Binder mutations against a Synechococcus lacustris hydroxylase domain protein

The target is an aspartyl/asparaginyl/proline hydroxylase domain-containing protein from Synechococcus lacustris.

Target sequence: MIKYGHLDIDVRRAKLTQIKFADLHECYRQYEQLDTYYNKQNSSIWQMFDDDCPDWVWQIASRLLESLDENPGYVVSIVRIDPGNTIPNHVDAHFKVQEKYGKGKTARYLIMLEDWKSGHYYEIHNQPYIKWRKGDWTLFGSDDWHLAGNMGDEPFYSMQVTVKYD

Starting minibinder sequence: MNEEDYRKKVLIYMEFNFKGFKVKKSEFEETKDGLLITVYVKKGEDVSKEEAEKIVKEIKEKYEIDRIYLD

All structures and effects described here are computed predictions, not measurements.

The first variant combines E3D and K9G in the binder's first helix, and it ranks far lower than the starting design, which remains the baseline. Binder E3 rests against target P128 and I130, and binder K9 against target M151. The variant has no reliable modelled placement on the target. Aspartate shortens one side chain, while glycine removes the other and tends to loosen a helix, so either could contribute.

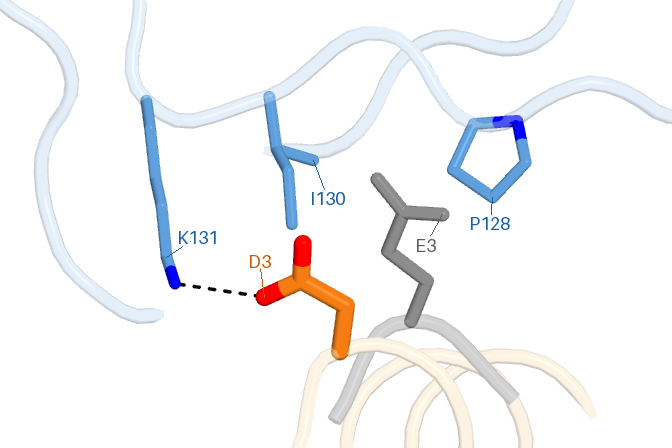
E3D is shown near target P128, I130 and K131, with the old side chain gray, the new one orange and the target's residues blue. These views use one predicted model apiece and draw its polar contacts as dashes; the description keeps to bonds found in a majority of the models.

With R7D alone, predicted affinity falls sharply. Binder R7, in the same helix, lies against target Y121, forms a salt bridge with E123 and hydrogen-bonds to N126. With aspartate there, no dependable complex emerges. The likely reason is that a short, negative side chain cannot replace these contacts and would be repelled by E123.

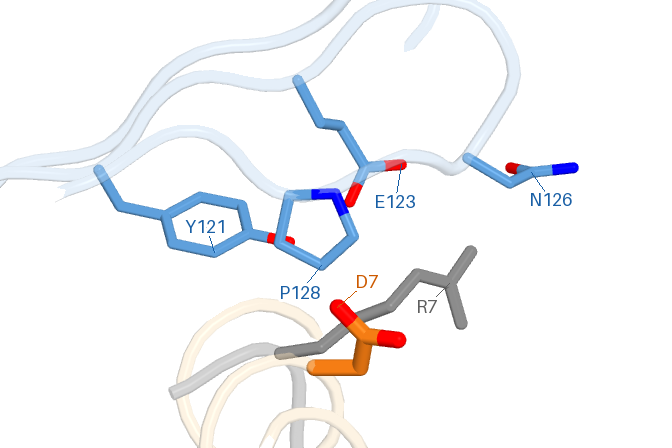
R7D is overlaid on the baseline's pose near target Y121, E123, N126 and P128.

The variant carrying E3W, R7Y and K22Y is predicted to bind much worse. Binder K22, in the first strand, touches target G84 and hydrogen-bonds to the backbone of P83 in the baseline. The variant's position on the target is uncertain. Y7 cannot form arginine's salt bridge, but with three aromatic rings added at once, the cause is not isolated.

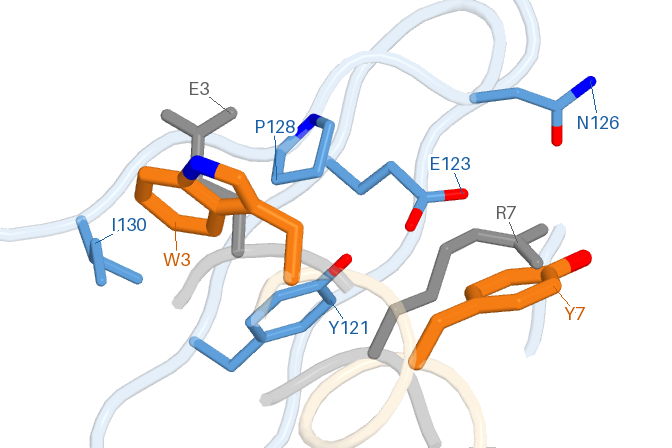
R7Y and E3W appear with target Y121, E123, N126, P128 and I130.

For E3Y with K9G, the predicted effect is strongly negative. A ring at position 3 could in principle cover target P128 and I130, yet the binder finds no clear placement. Both variants containing G9 fare badly, which is consistent with a need for K9's packing on target M151 or its support of the helix, though both also alter E3.

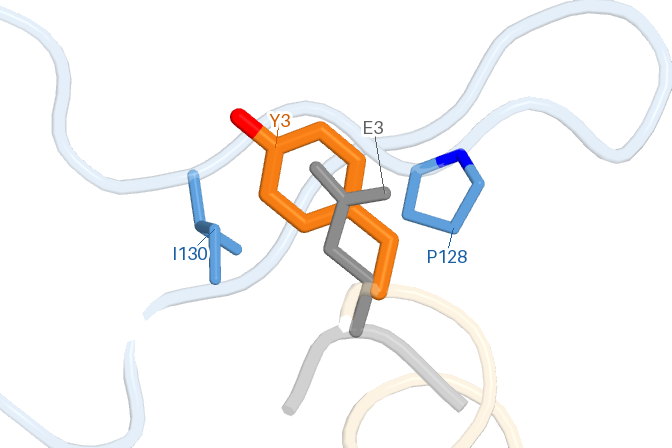
E3Y is drawn beside target P128 and I130.

R7V, F18L and K22R together rank far lower than the baseline, with no trustworthy bound structure. Binder F18, in the first helix, has no consistent target contact to lose, and R22 keeps the charge of K22. The most plausible cause is V7, which can neither pair with target E123 nor hydrogen-bond to N126 through its side chain.

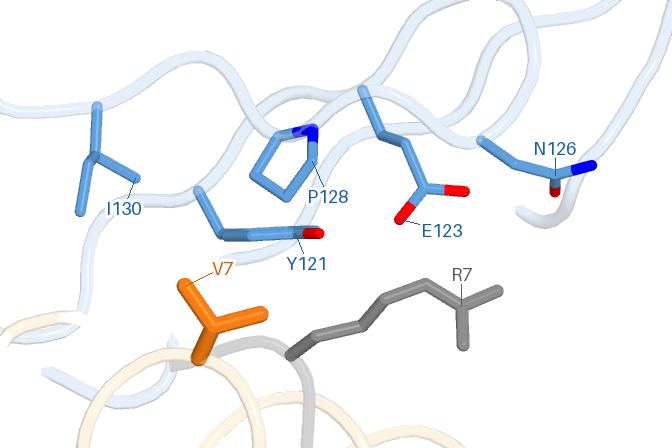
R7V is shown with target Y121, E123, N126, P128 and I130.

Predicted affinity falls steeply with Y13R, N17D and K22Q. In the baseline, helix residue Y13 covers target G84 and M151, and N17, one turn along, hydrogen-bonds to target T86, including its backbone. The variant cannot be placed with confidence. Arginine gives up the flat ring and aspartate lacks the amide's hydrogen-bond donor, so either may matter, as may the change at K22.

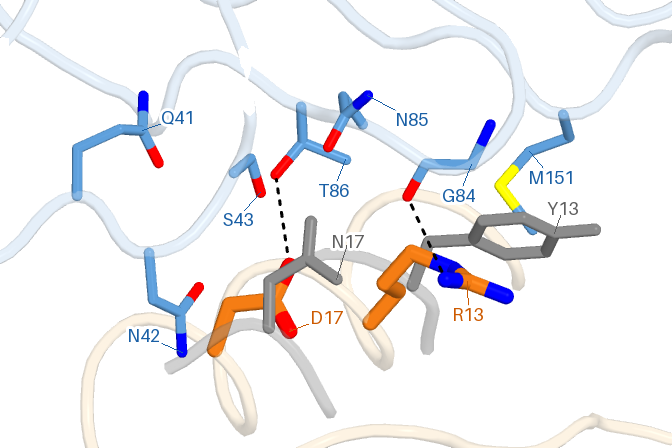
Y13R and N17D appear with target residues including G84, N85, T86 and M151.

The pair V10H and F18L is predicted to bind worse. Binder V10 sits mid-helix against target Y121, L147 and M151. H10 keeps these partners and also reaches T86, while L18, like F18, makes no lasting contact. However, binder M14 loses its packing on target L147. A polar imidazole may suit this largely hydrophobic patch poorly, though the effect of F18L cannot be separated out.

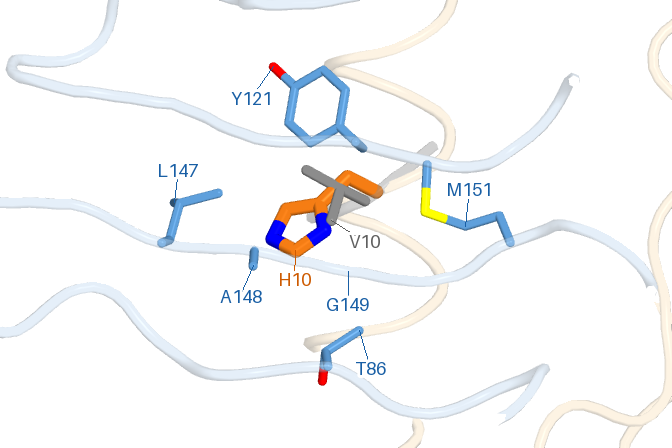
V10H is drawn among target T86, Y121, L147, A148, G149 and M151.

E3Y combined with Y6K has a strongly negative predicted effect. Binder Y6, in the first helix, packs against target W116, Y121 and I130, and the variant has no well-defined binding position. A flexible, charged lysine is probably a poor substitute for a ring among these aromatic and aliphatic side chains, although Y3 may also contribute.

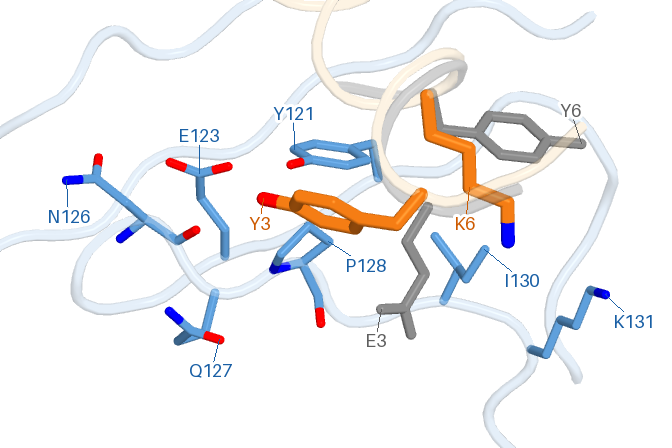
Y6K and E3Y are overlaid on the baseline's pose near target residues including Y121, P128 and I130.

The variant with E3Q and R7D ranks far lower and again lacks a reliable complex. Glutamine keeps roughly the shape that E3 presents to target P128 and I130. R7D is enough on its own to produce such a drop, and removing the nearby negative charge at position 3 does not rescue it.

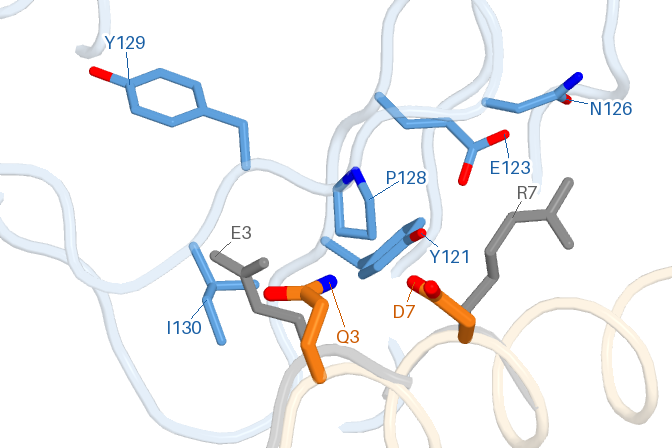
R7D and E3Q are overlaid on the baseline's pose near target residues including Y121, E123, N126 and P128.

With Y6F and R7V, the binder is predicted to bind far worse, and its placement is unresolved. F6 retains the ring that meets target W116, Y121 and I130, losing only the hydroxyl. V7 gives up the charge pairing with target E123. Every replacement of R7 so far accompanies a large drop, so V7 is the likelier cause.

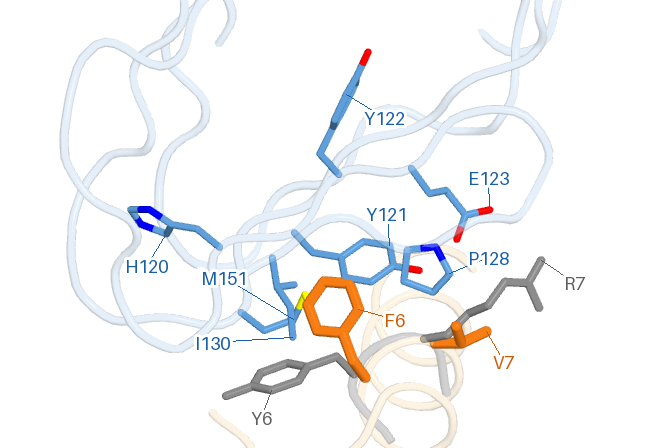
Y6F and R7V are overlaid on the baseline's pose near target residues including Y121, E123 and I130.

Y6N, N17T and F18M make predicted affinity fall a long way. N6 only grazes target G119, H120, Y121 and M151, in place of tyrosine's packing on W116, Y121 and I130. T17 loses the hydrogen bonds to target T86 and just brushes K40. Binder R7 also loses its bond to target N126, and V10 its contact with L147. M18 does settle against target Y37 and P88, but this apparently cannot offset the losses along the helix.

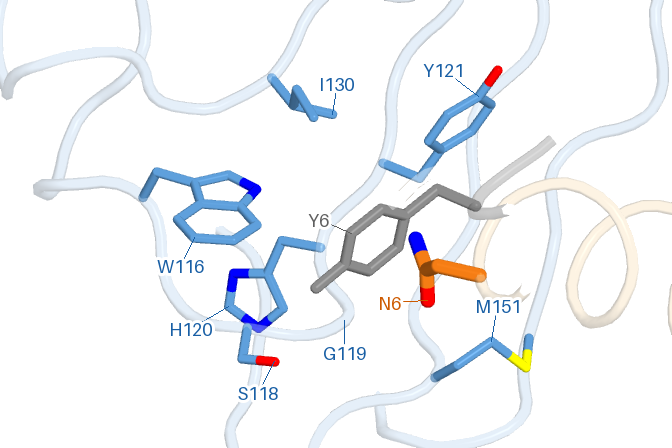
Y6N is shown with target residues including W116, G119, H120, Y121 and M151.

For Y13K with F18L, the predicted effect is large and negative, and no convincing bound arrangement appears. Since F18 has no regular partner on the target, the more direct explanation is the loss of Y13's ring over target G84 and M151. Still, L18 occurs only in lower-ranking variants and may share responsibility.

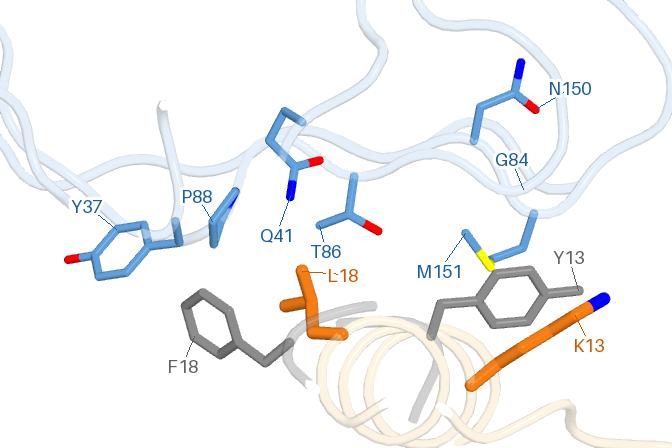
F18L and Y13K appear with target residues including Y37, G84, P88 and M151.

V10Q, Y13F and N17F together rank much lower, leaving the binder's position uncertain. Q10 would bring a polar amide to target Y121, L147 and M151, F13 lacks tyrosine's hydroxyl, and F17 cannot make asparagine's side-chain hydrogen bonds to target T86. Any of these could account for the result.

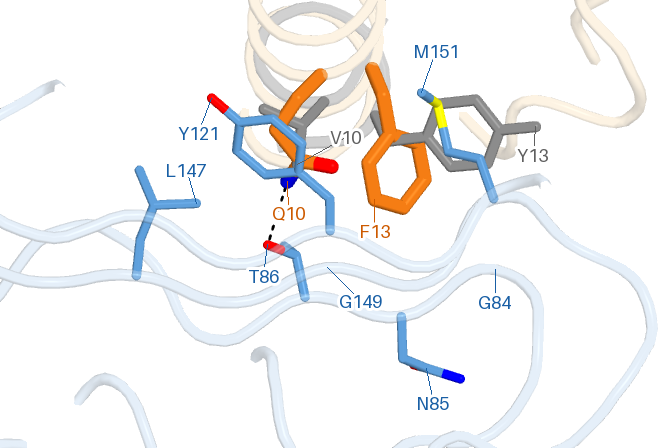
V10Q and Y13F are drawn with target residues including G84, T86, Y121, L147 and M151.

The variant with Y6L and F18K is predicted to bind better and becomes the baseline. L6 keeps contact with target Y121 and trades W116 and I130 for G119 and M151. K18 has no consistent target contact. Elsewhere, binder R7 loses its hydrogen bond to target N126, V10 its packing on L147, and N17 its bond to the T86 backbone. The contacts do not explain the gain.

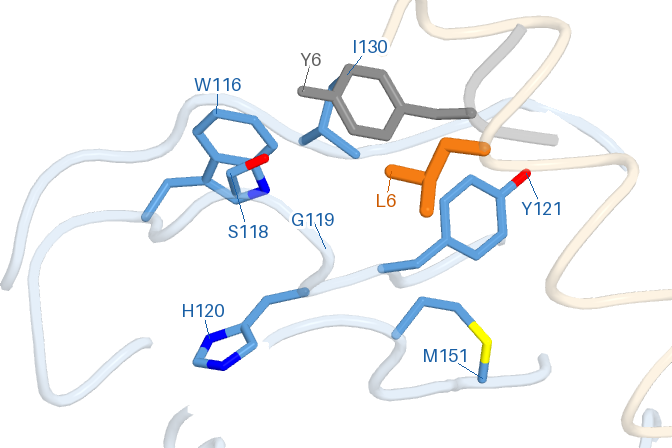
Y6L is shown with target residues including W116, G119, Y121, I130 and M151.

Reverting position 6 with L6Y makes predicted affinity rise, and this variant, which keeps K18, is the new baseline. Y6 again packs against target W116, Y121 and I130, and now hydrogen-bonds to S118. Binder R7 regains target N126, V10 regains L147, and N17 picks up Y37. Tyrosine appears to fill this site better than leucine while adding a polar anchor. The design now differs from the start only by F18K, so that mutation is beneficial in the predictions, perhaps because lysine suits a partly exposed position better than phenylalanine.

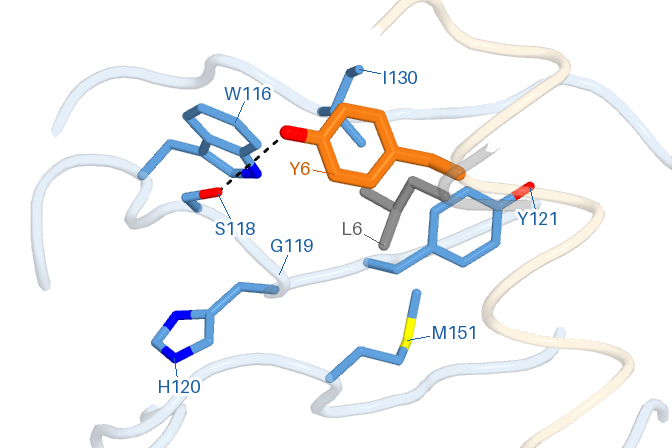
L6Y appears with target residues including W116, S118, Y121 and I130.

Y13F, M14A and N17F have a strongly negative predicted effect, with no credible placement on the target. Alanine trims away most of M14, which starts out against target T86, P88 and L147. F17 replaces a residue that now touches target Y37 and hydrogen-bonds to T86 and to the backbones of G84 and T86. Both variants containing F13 and F17 fare badly, plausibly through loss of this polar network, but the two mutations are never tested apart.

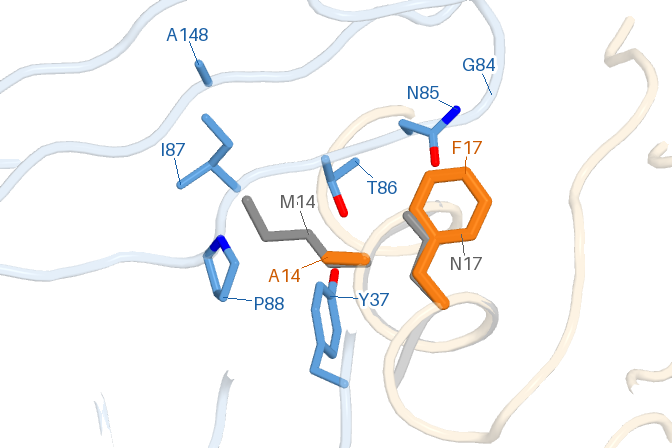
N17F and M14A are overlaid on the baseline's pose near target residues including Y37, G84, T86 and P88.

The combination of E3A, V10Y and M14S ranks higher, and all three mutations carry forward into the baseline. Y10 keeps valine's partners, target Y121, L147 and M151, extends to T86, A148 and G149, and hydrogen-bonds to the backbone of I87. S14 retains only target T86, and A3 only P128, while binder Y6 gains G119. The smaller residue at 14 may make room for the tyrosine one turn away, whose broad ring and backbone bond could explain why it fares differently from histidine or glutamine. No variant isolates any one of the three.

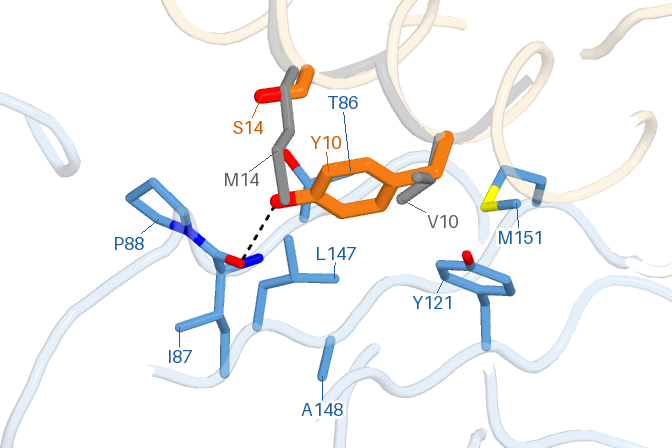
V10Y and M14S are drawn with target residues including T86, I87, Y121, L147 and M151.

With Y13H and V23F, the binder is predicted to bind much worse. H13 stays against target M151 but no longer covers G84. Position 23, in the binder's first strand, only skims target G84 as either valine or phenylalanine. The smaller, more polar ring may fit less well, or F23 may disturb the binder's fold, but the modest contact change does not fully explain so large a drop.

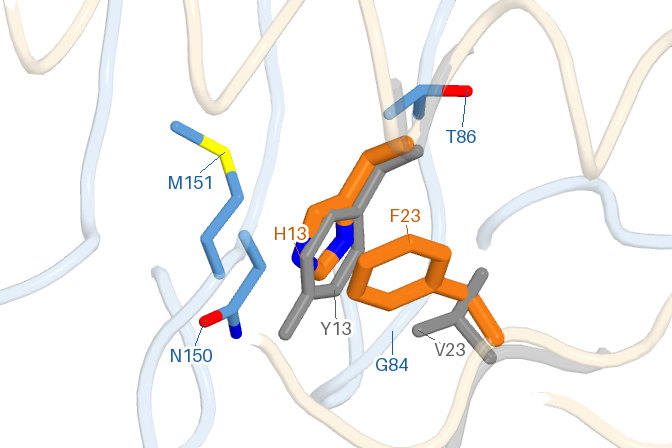
Y13H and V23F are shown with target G84, T86, N150 and M151.

The best design overall carries E3A, V10Y, M14S and F18K. It ranks far higher than the start, and its interface is predicted with confidence.

Final sequence: MNAEDYRKKYLIYSEFNKKGFKVKKSEFEETKDGLLITVYVKKGEDVSKEEAEKIVKEIKEKYEIDRIYLD

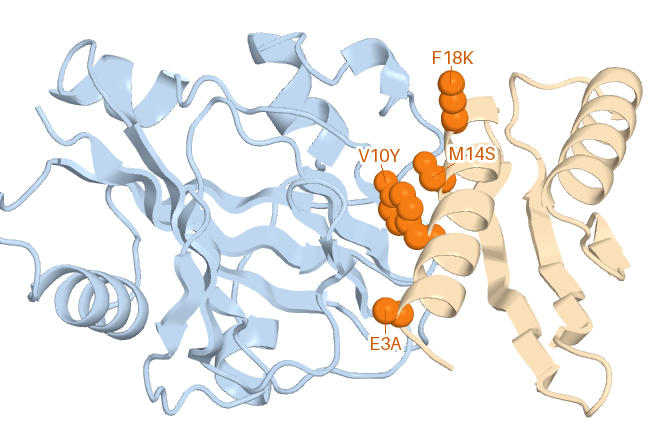
The final complex is shown with the target pale blue, the binder pale orange and the side chains that differ from the start as orange spheres.

The predictions favor a binder whose first helix presents three tyrosines to this target. Y6 lies against target W116, Y121 and I130 and hydrogen-bonds to S118. Y10 spans target T86, Y121, L147 to G149 and M151 and bonds to the I87 backbone. Y13 covers target G84 and M151, with binder K9 also resting on M151. The favored polar anchors are R7, paired with target E123, and the amide of N17, bonded to T86 and the G84 backbone.

Small residues suffice at positions 3 and 14 alongside Y10. Lysine is preferred to phenylalanine at 18, where it packs against target Y37 in the final model, and binder loop residue D46 forms a salt bridge with target K40. The clearest thing to avoid is an acidic residue at 7. On weaker evidence from combined mutations, the predictions also disfavor other replacements of R7, glycine at 9, lysine or asparagine at 6, histidine or glutamine at 10, and the tested replacements of Y13 and N17.